Researcher: The target is the U6 snRNA-associated Sm-like protein LSm5: MAATPATNPSQLLPLELVDKCIGSRIHIVMKNDKEIVGTLLGFDDFVNMVLEDVTEFEITPEGRRITKLDQILLNGNNITMLIPGGEGPEV

The starting binder is an antibody Fv: VH: EVQLVQSGAEVKKPGSSVKVSCKASGGVFRFSAISWVRQAPGQGLEWMGGIMIVYDTANYAQKFQGRVTITADESTSTAYMELSSLRSEDTAVYYCARSLVPGSPLLDSWGQGTLVTVSS VL: NFMLTQPHSVSESPGKTVTISCTRSSGSIGSNNVYWYQQRPGSAPTTVIYRNSMRPSGVPDRFSGSIDSSSNSASLTISGLKTEDEADYYCQSADSSNTILVFGGGTKLTVL

Predicted structure:
Amino acid sequence: MAATPATNPSQLLPLELVDKCIGSRIHIVMKNDKEIVGTLLGFDDFVNMVLEDVTEFEITPEGRRITKLDQILLNGNNITMLIPGGEGPEV
Amino acid sequence: EVQLVQSGAEVKKPGSSVKVSCKASGGVFRFSAISWVRQAPGQGLEWMGGIMIVYDTANYAQKFQGRVTITADESTSTAYMELSSLRSEDTAVYYCARSLVPGSPLLDSWGQGTLVTVSS
Amino acid sequence: NFMLTQPHSVSESPGKTVTISCTRSSGSIGSNNVYWYQQRPGSAPTTVIYRNSMRPSGVPDRFSGSIDSSSNSASLTISGLKTEDEADYYCQSADSSNTILVFGGGTKLTVL
């Protein structure tokens, strides 16, 4: 594979689709086996996101851990998938 | 629905300092950035600097480096801009403006502006 | 450091189309997003275009933004010009890390 581009992360993600999720629930799948569901308040050109009313799902060897958070700033480098309107993983 | 409310107008003498406050209500203050933008009478917008609240990191335009200090107080959701060694050409309206996310250059909400008049 | 250069003023008749340019002095205009603000006298600026070409909710679709790599510039285009569009318009961009913001000099739009 050719070297990955390094100059503008917005060229790697469909930011127009993320714009449509502002104010709505979004389901985010992370590289570290965590999943996040929350209301997307905004994001930057690096796809760092501010979310509120957040539920975090962590997959552990002992099962799923669920954590409620009021507000978070999510680093875009850790995102693998964005799912508009998701409720998170089914139990 | 974020609202930025700035402190009132000030009249200052050359050589003194001014500190303008910007109180945020609504929105998420901790994970936002606050910029300060001034506008001299009949002139354009001039970015002075900004602070990324959660990182407690301020950055300044080169023109103002050494004269401006931007700080924030999370407990009161208030940002401050202090400009020292005032001159007559510092007479301007000073705006605070918010970026919802620290790495966004979009100033999506603006305060009402604070007129600072520097006269001898 | 870079500068954004705008024409000082532009004018056009109601119903016509006007384009306001924003030229970047160094580095590529396409390296960082461009934002456009409208400012009416006595008021704080408001956003009319973000991320080069996106409109905030409530901004009419007659406002559009574009990037031209060959001239190293961004453009704000207002079609179907109305007298209420008479205002100052500023472009804005940032350095590569989005930590230093830069405004253009501003353009006074007159609707004759």

Where does it sit?

Modeller: Structures and binding outcomes here are all computer predictions, not measurements. Binder residues carry HC or LC, for heavy or light chain, and unprefixed residues are the target's. Numbering is sequential along each chain.

The HC covers a largely hydrophobic strand surface including L41, G42, V50 and L73. The LC meets the helix residues E16 and D19, the strand residue F43, and the loop residues D45 and F46. Each step mutates the template, the best design so far.

Researcher: What does HC V28→A + HC G103→F do?

Modeller: HC V28 rests against V50 and Q71, and the HC G103 backbone hydrogen-bonds to D44. Predicted binding is reduced. The complex cannot be placed reliably, so neither mutation can be singled out.

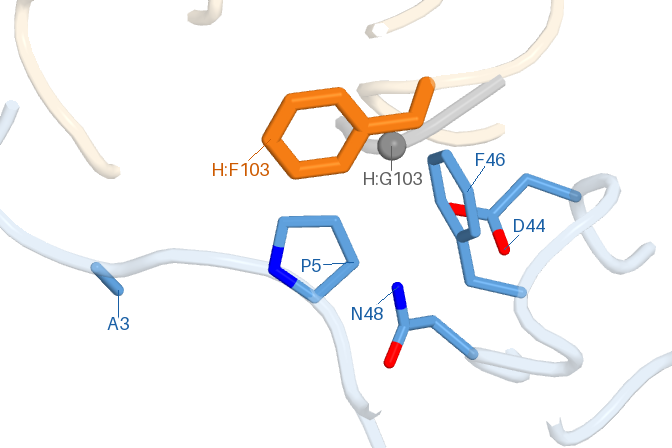
HC G103→F near D44, F46 and N48, with the old side chain gray, the new one orange and target residues blue. Only one of the repeated predictions is pictured each time, with dashes for its possible hydrogen bonds; the text counts only contacts that most of the models share.

Researcher: And LC R51→M?

Modeller: LC R51, in CDR-L2, forms a salt bridge with D19 and leans on F43. The mutation is predicted to be deleterious. No dependable structure emerges, but losing the charge that pairs with D19 is a plausible cause.

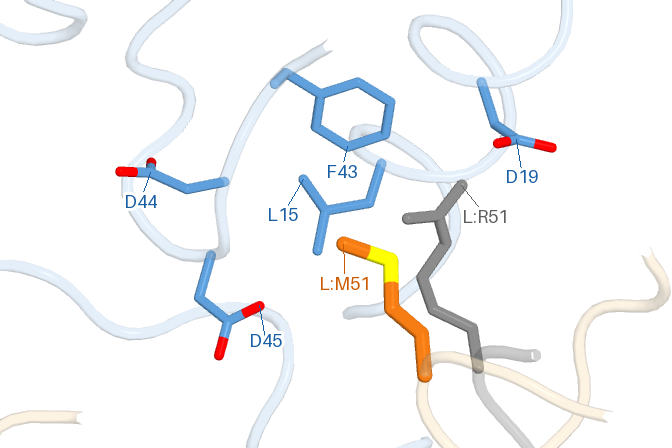
LC R51→M beside L15, D19 and F43.

Researcher: What about LC N98→H?

Modeller: This CDR-L3 asparagine hydrogen-bonds to D45 and touches F46. Predicted binding is unchanged. Histidine lies against both residues, perhaps offsetting the lost hydrogen bond.

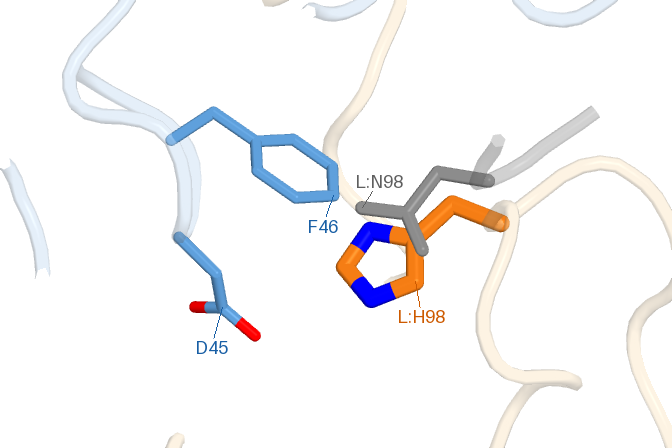
LC N98→H with D45 and F46.

Researcher: And next door, LC S97→Y?

Modeller: LC S97 only grazes F46. The change is predicted to be neutral. Tyrosine also just brushes F46, so its ring apparently adds little.

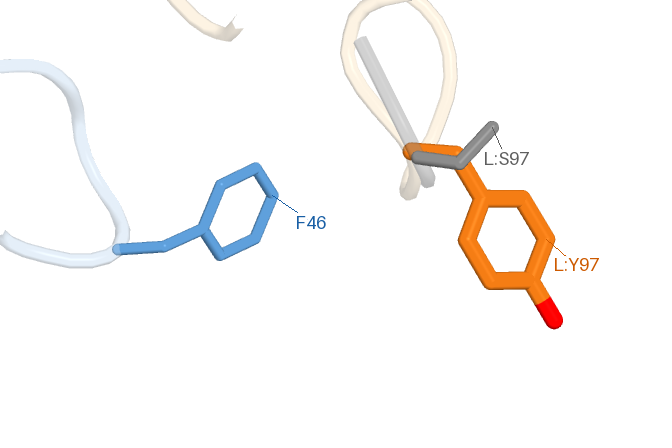
LC S97→Y near F46.

Researcher: How does HC F31→Y + LC Y35→A fare?

Modeller: HC F31, in CDR-H1, nestles against V50, Q71, I72 and L73, while LC Y35 skims D45. Predicted binding is reduced. Without a trustworthy structure, the cause could be the added hydroxyl, the removed ring or both.

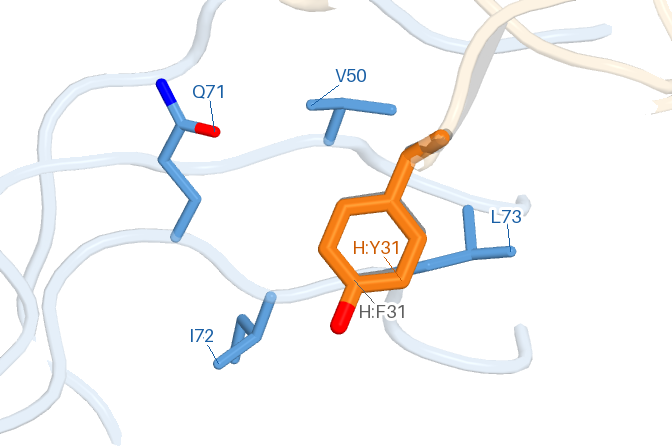
HC F31→Y with V50, Q71, I72 and L73.

Researcher: What about HC V28→A + LC M54→F?

Modeller: HC V28 contacts V50 and Q71, and LC M54 lies against E16. The pair is predicted to be deleterious, and its placement is uncertain. Both steps containing HC V28→A lose ground, hinting that alanine is too small, though neither isolates it.

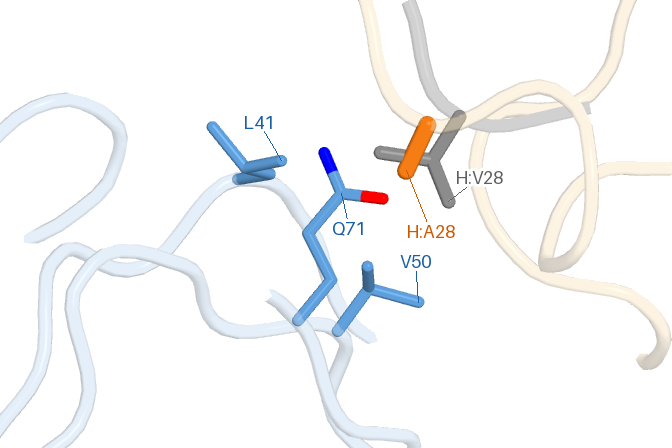
HC V28→A near L41, V50 and Q71.

Researcher: And HC V101→M + HC G103→S, in CDR-H3?

Modeller: HC V101 covers G42, F43, D44, N48 and V50, and HC G103 has its backbone bond to D44. Predicted binding stays about the same. Methionine also reaches M49 and serine meets F46, but the backbone bond and the HC S104 contact with D44 disappear. Gains and losses may cancel, and the starting design remains the template.

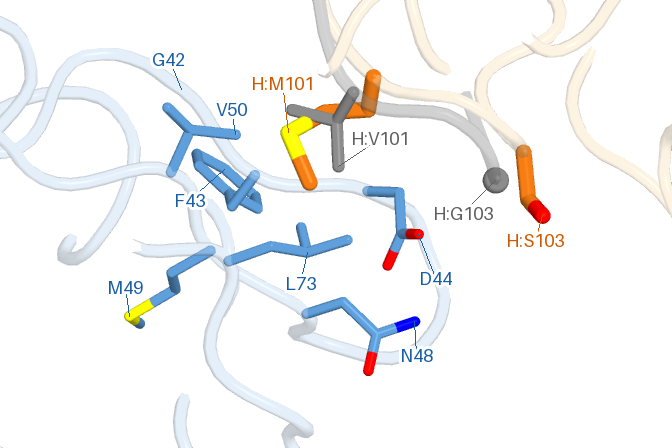
HC V101→M + HC G103→S with D44, N48, M49 and V50.

Researcher: What does HC V101→P do?

Modeller: It replaces that same valine over G42, F43, D44, N48 and V50. Predicted binding is greatly improved, and this becomes the template. Proline keeps those contacts except N48, and HC L100 gains V50. Meanwhile HC P102 leaves L73, and D44 loses both the HC G103 hydrogen bond and the HC S104 contact.

The contacts alone don't explain the gain. Proline restricts the backbone, so it may hold the loop in a shape that suits these strands.

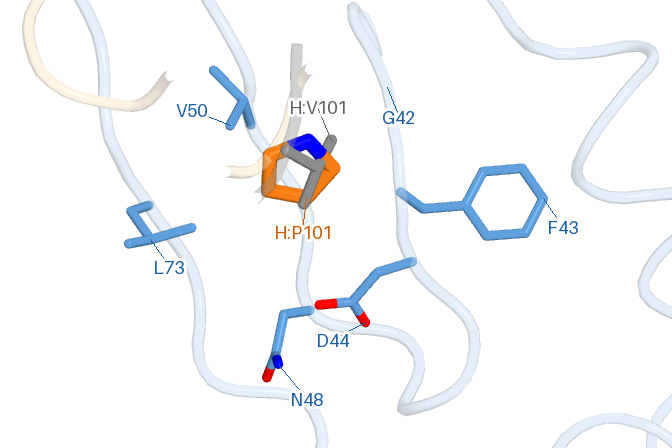
HC V101→P with G42, F43, D44 and V50.

Researcher: How about HC I53→P + LC N98→H?

Modeller: HC I53 has no lasting target contact, and LC N98 hydrogen-bonds to D45. Together the mutations are predicted to be neutral. This proline stays off the target, while histidine again trades a hydrogen bond for packing against D45 and F46, apparently evenly.

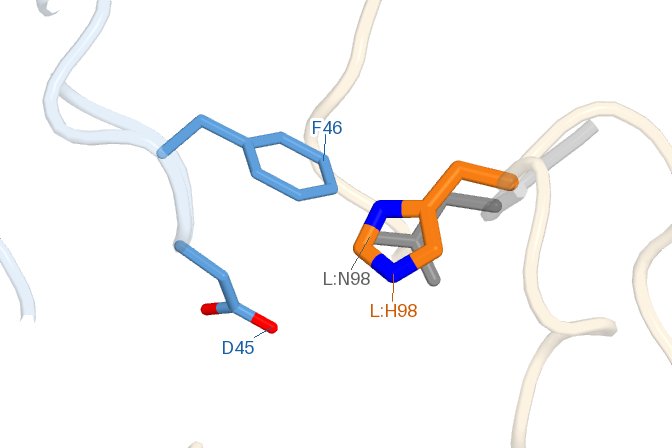
LC N98→H beside D45 and F46.

Researcher: And LC P56→A?

Modeller: LC P56, in CDR-L2, makes no consistent contact with the target. Predicted binding is unchanged. Alanine makes none either, which probably explains the tolerance.

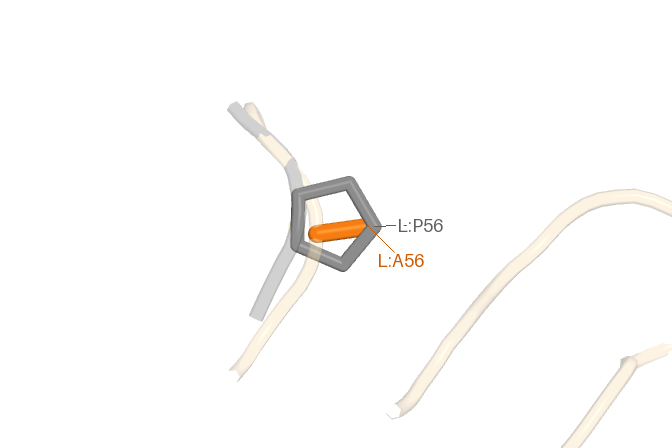
LC P56→A, with no target residue close enough to draw.

Researcher: What happens with LC R51→V?

Modeller: The arginine still pairs with D19 and touches F43. Predicted binding is reduced. Valine merely brushes L15, although HC S104 regains D44. A short, uncharged side chain seems unable to replace either of arginine's interactions.

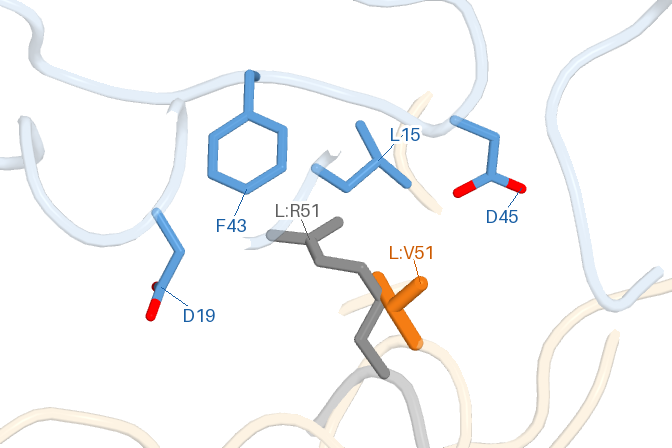
LC R51→V near L15, D19 and F43.

Researcher: And LC G30→H?

Modeller: This CDR-L1 glycine has no stable partner on the target. The mutation is predicted to be neutral. Histidine finds no partner either, so the added side chain appears to go unused.

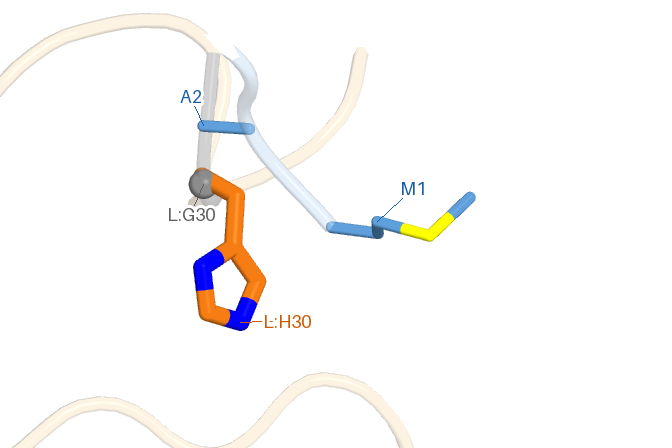
LC G30→H near M1 and A2.

Researcher: What about HC G103→Y + LC N98→H?

Modeller: In this template HC G103 only grazes D44, and LC N98 hydrogen-bonds to D45. Predicted binding is improved, and both mutations join HC P101 in the template. Tyrosine settles against F46, histidine meets D45 and F46, and HC P101 picks up N48.

Flanking the F46 ring with aromatic side chains from both chains may bury it better. The earlier neutral steps with LC N98→H point toward the tyrosine, but it is not tried alone and may need the histidine.

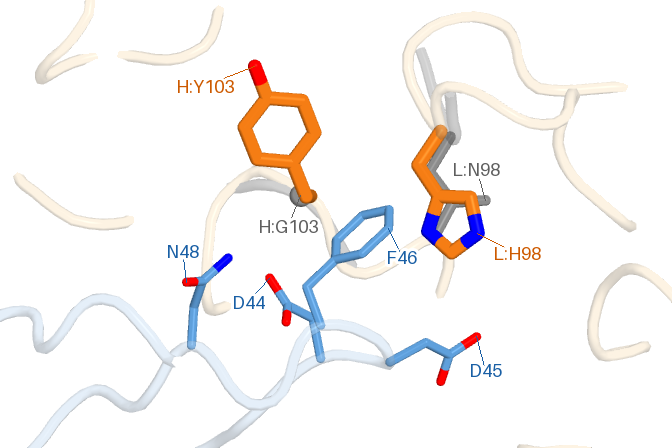
HC G103→Y + LC N98→H with D44, D45, F46 and N48.

Researcher: How does HC F31→L + HC Y103→W fare?

Modeller: HC F31 covers V50, Q71, I72 and L73, and HC Y103 sits against F46. Predicted binding is sharply reduced. Leucine keeps the same neighbours, tryptophan contacts L73 instead of F46, and HC V28 exchanges V50 for L41. Less cover on F46 and a poorer fit without the phenyl ring are both possible causes.

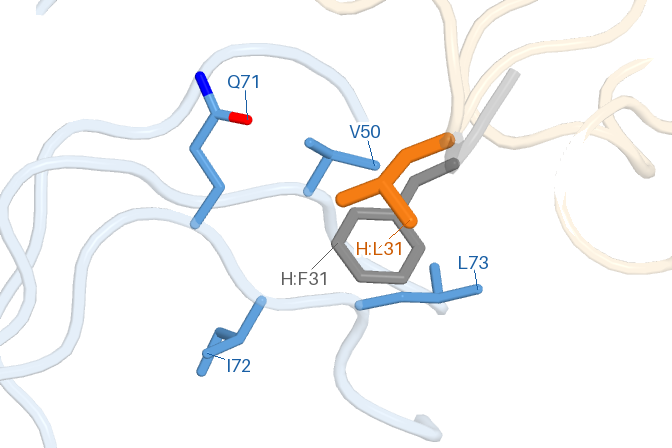
HC F31→L with V50, Q71, I72 and L73.

Researcher: And HC M52→I + HC V54→I, in CDR-H2?

Modeller: HC M52 has no persistent target contact, and HC V54 just reaches L73. The pair is predicted to be deleterious. Neither isoleucine engages the target steadily, and so small a change in contacts doesn't explain the result.

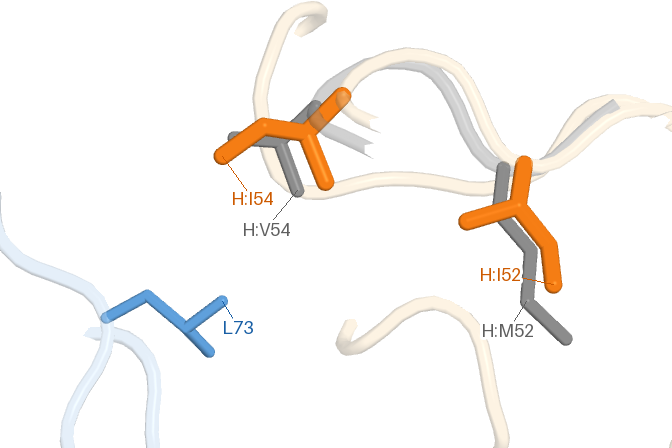
HC M52→I + HC V54→I near L73.

Researcher: What about HC F31→Y + LC Y35→R?

Modeller: HC F31 lies on V50, Q71, I72 and L73, and LC Y35 lightly touches D45. Predicted binding is essentially unchanged. Tyrosine keeps the phenylalanine's contacts, while arginine forms no lasting pair with D45. The hydroxyl therefore seems tolerable here. The earlier loss with HC F31→Y involves a different partner mutation and template, and either could account for the difference.

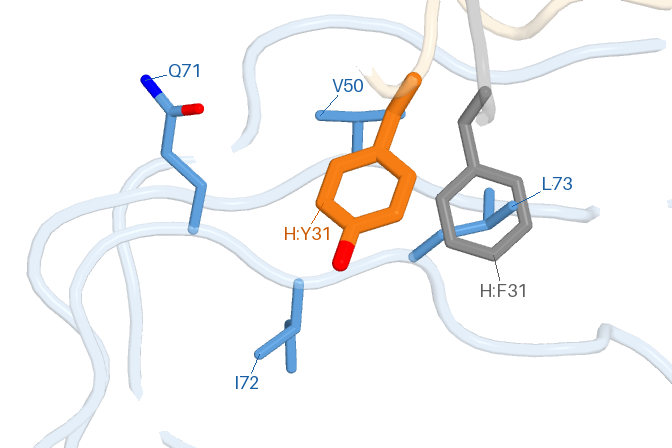
HC F31→Y beside V50, Q71, I72 and L73.

Researcher: And LC R51→L?

Modeller: Again the arginine bridges to D19 and rests on F43. This is predicted to be deleterious. Leucine touches L15 and F43, LC M54 gains L15 and HC P102 regains L73, while LC H98 loses D45. Methionine, valine and leucine all fall short, suggesting that hydrophobic contact cannot substitute for the salt bridge.

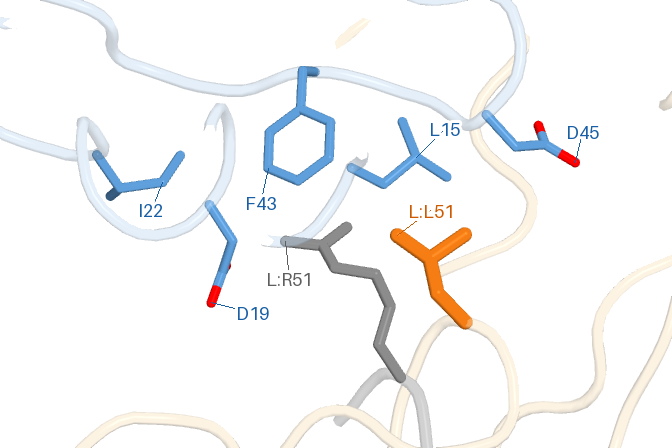
LC R51→L with L15, D19 and F43.

Researcher: What does HC F31→V + HC Y55→F do?

Modeller: HC F31 spans V50, Q71, I72 and L73, while HC Y55 grazes L73. Predicted binding is greatly reduced. Valine retains only V50, and HC F55 still just brushes L73. HC V28 loses V50, though the HC G27 backbone gains a hydrogen bond to Q71. Valine is probably too small for this patch, but the second mutation may contribute.

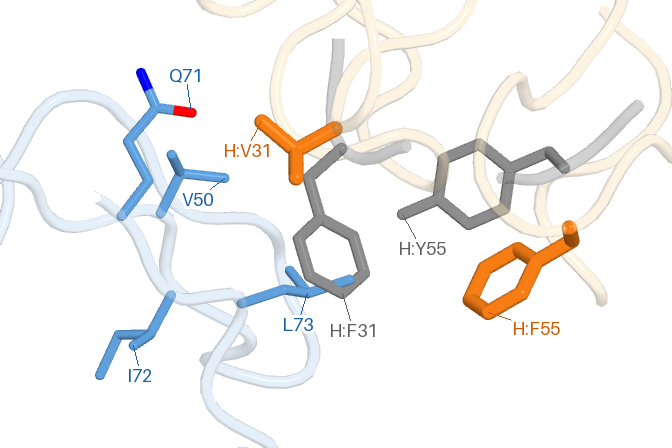
HC F31→V + HC Y55→F with V50, Q71, I72 and L73.

Researcher: Which design is best overall?

Modeller: The one carrying HC V101→P + HC G103→Y + LC N98→H. Its predicted binding is greatly improved over the start, with moderate confidence in the modelled interface.

Its sequence is: VH: EVQLVQSGAEVKKPGSSVKVSCKASGGVFRFSAISWVRQAPGQGLEWMGGIMIVYDTANYAQKFQGRVTITADESTSTAYMELSSLRSEDTAVYYCARSLPPYSPLLDSWGQGTLVTVSS VL: NFMLTQPHSVSESPGKTVTISCTRSSGSIGSNNVYWYQQRPGSAPTTVIYRNSMRPSGVPDRFSGSIDSSSNSASLTISGLKTEDEADYYCQSADSSHTILVFGGGTKLTVL

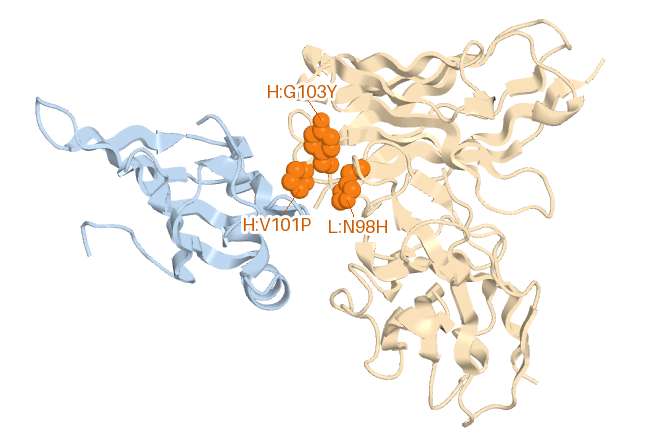
The whole final complex, with the target pale blue, the binder pale orange, and HC V101→P + HC G103→Y + LC N98→H as orange spheres.

Researcher: So what does this target want from a binder?

Modeller: The predictions favor hydrophobic cover across the strands: proline at HC 101 over G42, F43 and D44, leucine at HC 100 against L41 and V50, and valine at HC 28 beside V50 and Q71. HC 31 appears to need an aromatic ring spanning V50, Q71, I72 and L73. At F46, they favor HC Y103 together with LC H98.

The acidic residues are best met by polar or charged partners, above all LC R51 at D19. The hydrogen bonds from LC Y50 to D19 and LC N33 to D45 are retained, though no mutation tests them.

The clearest thing to avoid is an uncharged, hydrophobic residue at LC 51. Smaller side chains at HC 28 or HC 31, tryptophan at HC 103, and isoleucines at HC 52 and HC 54 also look unfavorable, although that evidence comes only from paired mutations.